Engineer: The target is a DOMON domain-containing protein from Nitrosomonas: MKKLYLFVLLSLFSITSQAAGQFDGIYMISINGSVTNYVTLHENANTSQMIAAIIDPDPDTTWMALSGTRIGNTATFATIAGASAMDISLNIRADFNSNNPNPTATIISCVDGVNYSCRFPAGTTLNMIKIF

The starting nanobody, numbered sequentially along its chain, is: QVQLVESGGGLVQAGGSLKVSCAASGRTSDILLYAWFRQAPGKEREFVSGIDRYGDTDYADSVKGRFTISRDNTKNTVSLQMDSLKPEDTAVYYCAARFGGFGYSWNPDKFRYWGQGTQVTVSS

In silico complex, binder last:
Amino acid sequence: MKKLYLFVLLSLFSITSQAAGQFDGIYMISINGSVTNYVTLHENANTSQMIAAIIDPDPDTTWMALSGTRIGNTATFATIAGASAMDISLNIRADFNSNNPNPTATIISCVDGVNYSCRFPAGTTLNMIKIF
Amino acid sequence: QVQLVESGGGLVQAGGSLKVSCAASGRTSDILLYAWFRQAPGKEREFVSGIDRYGDTDYADSVKGRFTISRDNTKNTVSLQMDSLKPEDTAVYYCAARFGGFGYSWNPDKFRYWGQGTQVTVSS
Repeated sequence: MKKLYLFVLLSLFSITSQAAGQFDGIYMISINGSVTNYVTLHENANTSQMIAAIIDPDPDTTWMALSGTRIGNTATFATIAGASAMDISLNIRADFNSNNPNPTATIISCVDGVNYSCRFPAGTTLNMIKIF
Repeated sequence: QVQLVESGGGLVQAGGSLKVSCAASGRTSDILLYAWFRQAPGKEREFVSGIDRYGDTDYADSVKGRFTISRDNTKNTVSLQMDSLKPEDTAVYYCAARFGGFGYSWNPDKFRYWGQGTQVTVSS
């Protein structure tokens, strides 16, 4: 009875567990083979919260911070109000696969700001390549 | 980084046509937007026309239907065909470029790379 109980607990832990920080890193973002941005990801070990910072490769142009949460292998991110050089509002879903180190991301929505227009429509997919 | 060189400016009679071109060199594959701006004496620099990497275009109201922007990514050139020219089109025309992000703007303060300009003069 103790051995069976312990075996069942280990099996349940294995099925449901995804380690916090497993997907942390620096990712290169590309569309149709062209690099557009770099993004940093960090997951808080004590919450489901994730932070992303999108950095434009042109040093004088743009950046954006996003916050979100991860459930299993899926994370959603939204622009943090007031934490961007661009005044657009972006909502993104990232799909991680523990068998593939390179996630995919999809733009769920983008809303124009006063000073900037959205470049990509909803449904645009992005290749994310982990580089660090 | 990116160098931009304009050509094709000159003197033309009102109602005439002129084509200005911009040759880009350096990191041209990263350029999202090309734009033409112009500055007349004693005036602020103003947006004329722009084109993105995908061929989508925009025009100032004052030039719509008269000017046509085009982009050749094989030759790394952007051109502005200017038809039905008016004396008020007289200006220095500047080619500008910027890299991409998740947003864009036609505000000249948002463009990093600039050519030296080419003079267009429209006589009455």

Where do they meet?

Analyst: Mainly at the binder's CDR3 loop. Its F102 sits against target N37, I54, L90, I107, F120 and L126, while its Y104 and S105 follow the target loop from N115 to R119. All structures and binding outcomes here are computed, not measured.

Engineer: Does replacing G with H at position 100 and S with Q at 105 strengthen or weaken the complex?

Analyst: It weakens it greatly in the prediction, leaving no reliable pose. Binder G100 lies near target D56 and R119, and S105 hydrogen-bonds to target N115's backbone. Either larger side chain might crowd CDR3.

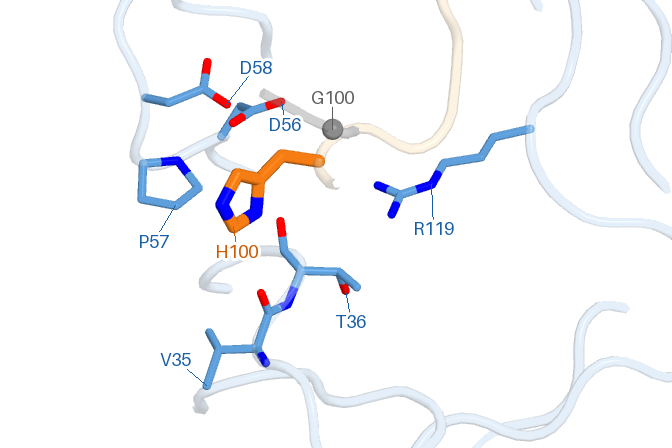
G to H at position 100 near target D56 and R119, with the old side chain gray, the new orange and target residues blue. These views use one predicted model apiece and draw its polar contacts as dashes; a bond that most other predictions lack is treated as absent in the text.

Engineer: Assume L to I at position 32 and S to N at 105. Is binding predicted to drop?

Analyst: No, it stays about level. Both conservative replacements keep their contacts, binder 32 with target R119 and binder 105 with target N115 and Y116. The starting design remains the incumbent.

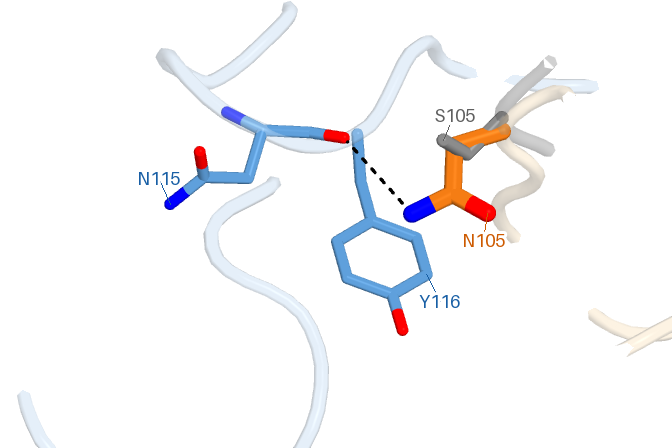
S to N at position 105, beside target N115 and Y116.

Engineer: Which direction does binding move with G to N at position 100, F to Y at 102, Y to F at 104 and R to N at 112?

Analyst: Downward, in the prediction, with the pose uncertain. A hydroxyl at binder 102 may suit its greasy pocket poorly, and N112 cannot form the salt bridge to target D60.

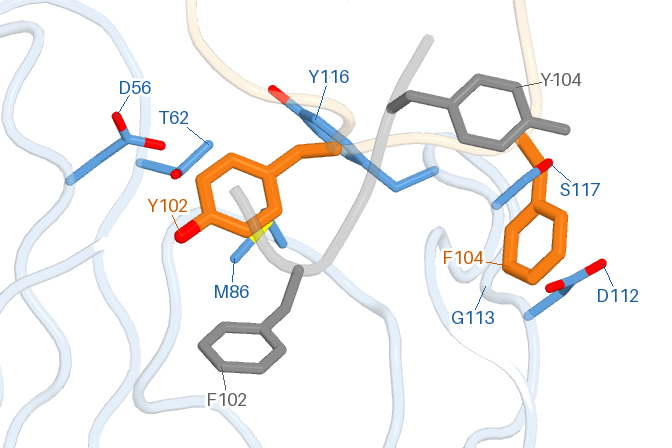
F to Y at position 102 and Y to F at 104, overlaid on the earlier pose, with target D56, M86, Y116 and S117.

Engineer: Do G to R at position 100, G to L at 103, S to R at 105 and Y to H at 113 strengthen or weaken the complex?

Analyst: They weaken the modelled complex severely, and no dependable pose emerges. Three small CDR3 residues close to the target become bulky, so crowding is plausible.

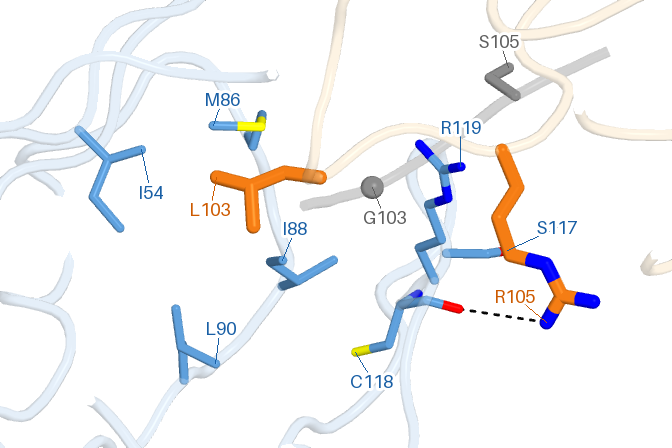
G to L at position 103 and S to R at 105, with target M86, I88, S117 and R119.

Engineer: Assume L to G at position 32, R to V at 53, Y to D at 54 and S to D at 105. Is binding predicted to drop?

Analyst: Yes, steeply. The side chain of binder L32 no longer exists to cover target R119, but without a trustworthy pose the cause stays open.

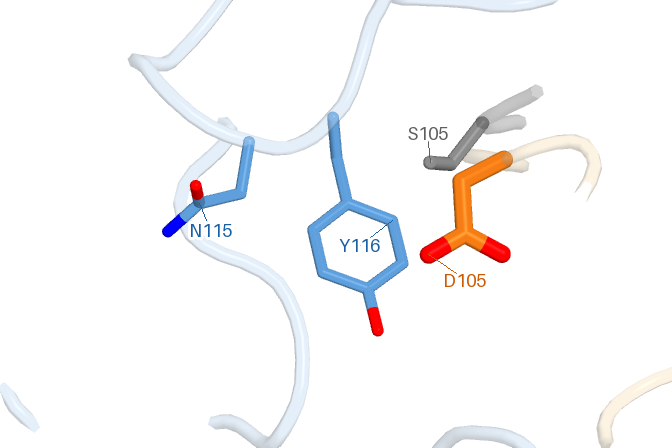
S to D at position 105, beside target N115 and Y116.

Engineer: Where does binding move with G to W at position 103 and Y to W at 113?

Analyst: Downward, as predicted. Binder W103 reaches target I54, M64, M86 and I88, a patch glycine only skirts. But the binder's F99 leaves target D58 and its R112 loses the bridge to target D60. The added bulk may displace useful contacts.

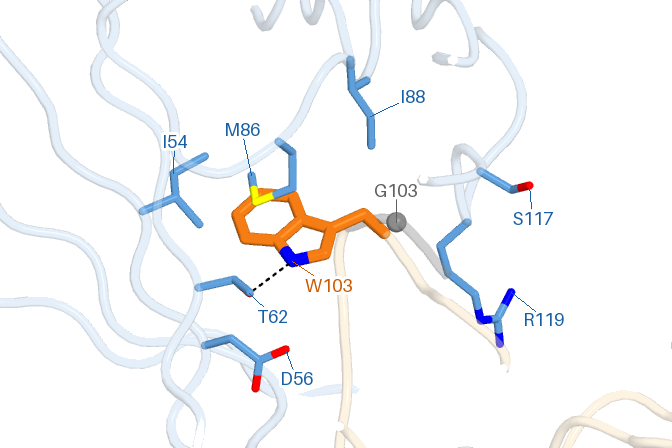
G to W at position 103, among target I54, T62, M86 and I88.

Engineer: Do Y to L at position 54 and F to T at 99 strengthen or weaken the complex?

Analyst: They weaken the predicted complex. Binder 54 stays marginal, while T99 only grazes target D58, where the ring rested. Threonine is probably too short.

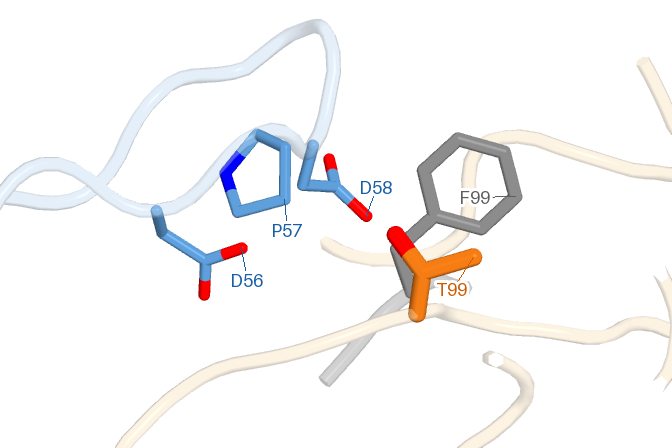
F to T at position 99, near target D56, P57 and D58.

Engineer: Assume L to I at position 32 and Y to G at 113. Is binding predicted to drop?

Analyst: Yes, and the pose becomes uncertain. Binder I32 is tolerated in an earlier variant, so suspicion falls on G113. The tyrosine only brushes target D58, but may support CDR3's shape.

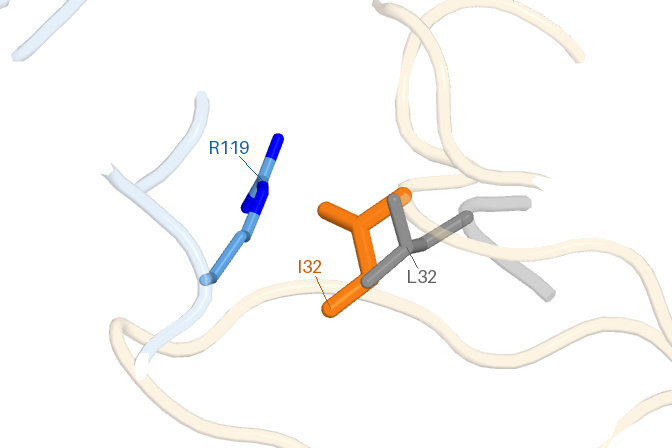
L to I at position 32, beside target R119.

Engineer: Which way does binding move with I to L at position 31, Y to D at 54, F to Y at 99 and N to K at 107?

Analyst: Upward, in the prediction, making this the incumbent. Binder Y99 keeps the ring against target D58 and adds a hydrogen bond. K107 bonds to target V114 and N115, which asparagine does not reach. D54 puts negative charge near target R119, and L31 makes no lasting contact. Credit cannot be divided among them.

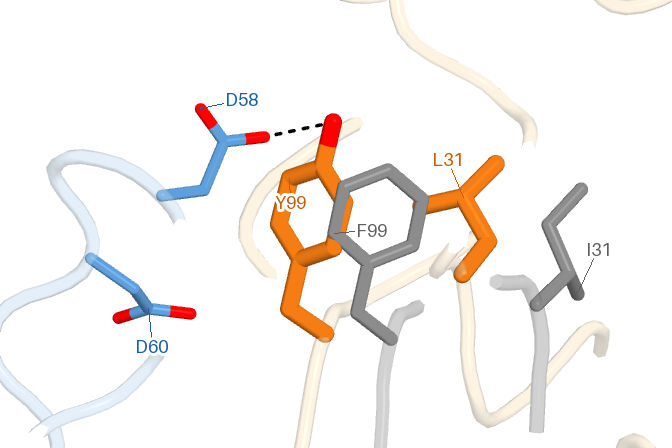
F to Y at position 99 and I to L at 31, with target D58 and D60.

Engineer: Do R to H at position 27 and F to T at 102 strengthen or weaken the complex?

Analyst: They weaken it in the model. Binder 27 loses a salt bridge to target D58. T102 keeps its backbone bond to target R119 and bonds to target N37, but vacates the hydrophobic pocket, which one polar contact probably cannot repay.

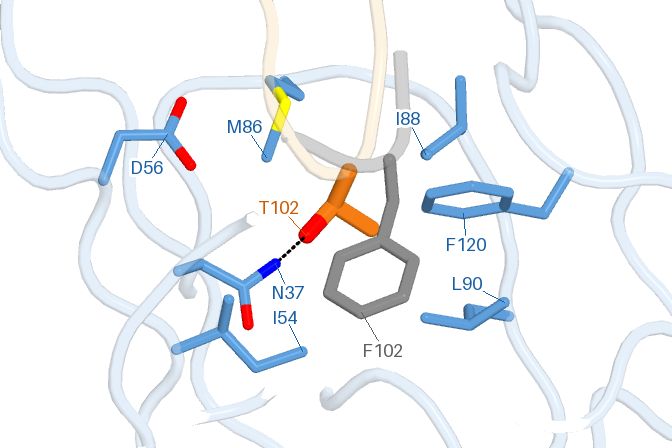
F to T at position 102, among target N37, I54, L90 and F120.

Engineer: Assume D to Q at position 54 and K to V at 107. Is binding predicted to drop?

Analyst: Yes, sharply. Binder Q54 hydrogen-bonds to target R119 but gives up the complementary charge, while short, nonpolar V107 loses lysine's bonds to target V114 and N115.

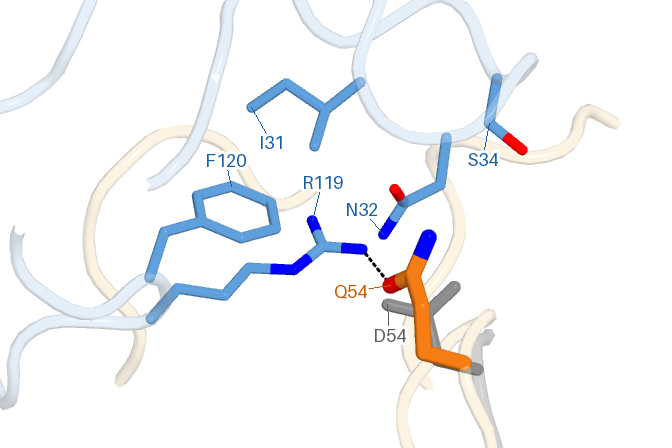
D to Q at position 54, near target S34, R119 and F120.

Engineer: Which direction does binding move with L to Y at position 32, D to K at 58, G to A at 100 and W to Y at 106?

Analyst: Upward, as computed, and this becomes the incumbent. The contacts hardly explain it: binder Y32 rests on target R119 as leucine does, A100 makes only glancing contact, and K58 and Y106 make none consistently. Position 100 evidently has room for a methyl group.

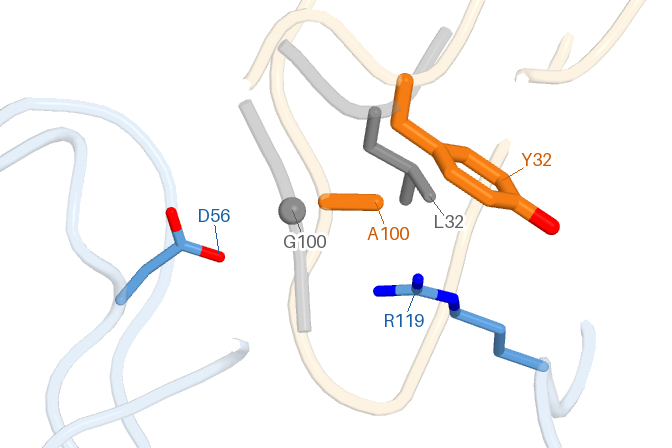
G to A at position 100 and L to Y at 32, with target D56 and R119.

Engineer: Do S to F at position 29 and F to L at 111 strengthen or weaken the complex?

Analyst: They strengthen the predicted complex and are carried forward. Neither position steadily touches the target, so the effect is presumably indirect. Binder Y32 shifts from target R119 to hydrogen-bond with target D58, and binder R53 bonds to target S34.

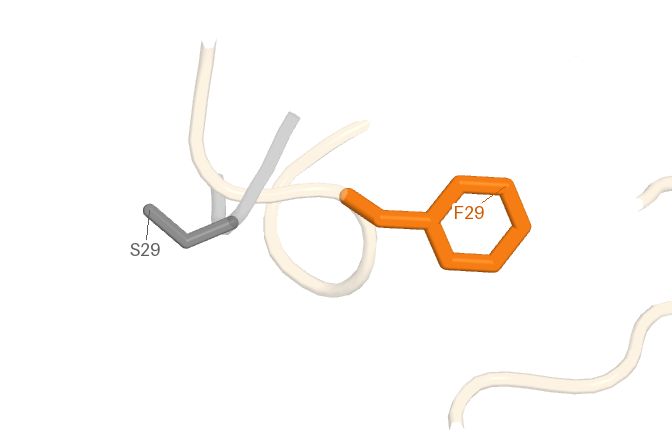
S to F at position 29, with no target residue close enough to draw.

Engineer: Assume Y to R at position 99, G to D at 103, Y to D at 104 and K to H at 110. Is binding predicted to drop?

Analyst: Yes, heavily. Binder R99 bridges to target D56 but loses tyrosine's bonds to the backbone of target V35 and T36, and binder R98 loses its own D56 bridge. D103 brings charge against nonpolar target M86, probably a poor match. D104 keeps its backbone bond but stops packing against target S117 and C118. H110 retains its neighbours.

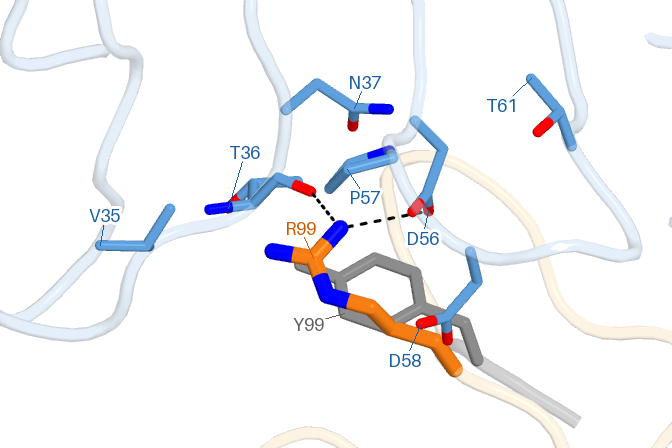
Y to R at position 99, near target V35, T36, D56 and D58.

Engineer: Where does binding move with Y to W at position 32 and D to L at 54?

Analyst: Downward, in the prediction. Binder W32 lacks the hydroxyl and loses target D58, while uncharged L54 forfeits the salt bridge the incumbent makes to target R119. Binder D52 takes up that bridge, apparently without making up the loss.

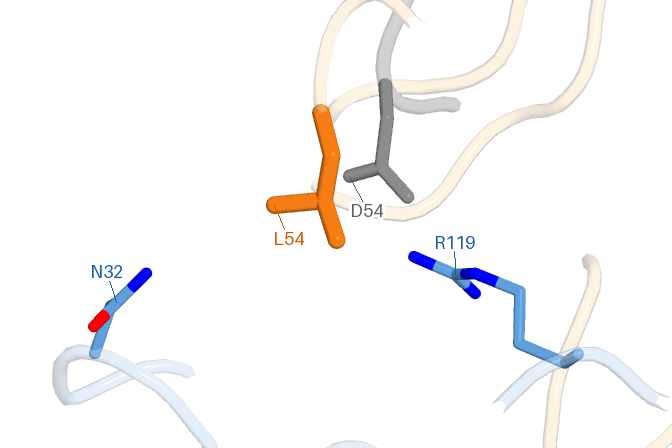
D to L at position 54, near target N32 and R119.

Engineer: Do L to V at position 33 and R to D at 98 strengthen or weaken the complex?

Analyst: Neither; predicted binding holds about level, so the incumbent stays. Binder 33 remains off the interface. Position 98 loses its bonds to target D56 and Y116, perhaps offset by binder R112 bridging to target D58.

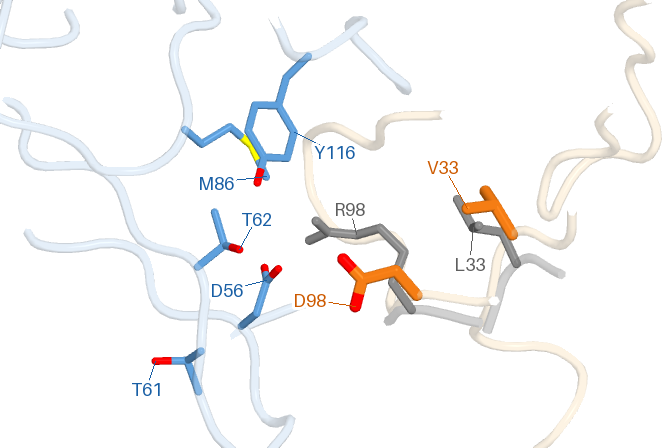
R to D at position 98 and L to V at 33, with target D56 and Y116.

Engineer: Which design is best overall?

Analyst: The one completed by F29 and L111, predicted to bind far better than the start, with a confidently modelled interface: QVQLVESGGGLVQAGGSLKVSCAASGRTFDLYLYAWFRQAPGKEREFVSGIDRDGDTKYADSVKGRFTISRDNTKNTVSLQMDSLKPEDTAVYYCAARYAGFGYSYKPDKLRYWGQGTQVTVSS

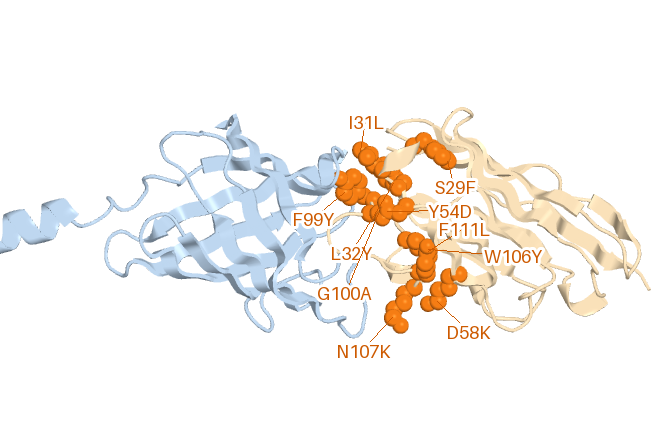
The final complex, target pale blue and binder pale orange, with side chains that differ from the start as orange spheres.

Engineer: What does this target want from a binder?

Analyst: The predictions favor phenylalanine at binder 102 in the hydrophobic pocket, with tyrosine at 104 and a small polar residue at 105 along target N115 to R119. They favor tyrosines at binder 32, 99 and 113 around target D58, aspartate at 54 facing target R119, and lysine at 107 beside target N115. Replacements come in groups, so each preference is an inference. The predictions argue against anything larger than alanine at binder 100, bulk or charge at 103, long or charged side chains at 105, and trading away the rings at 99, 102 and 104, even for a new polar contact.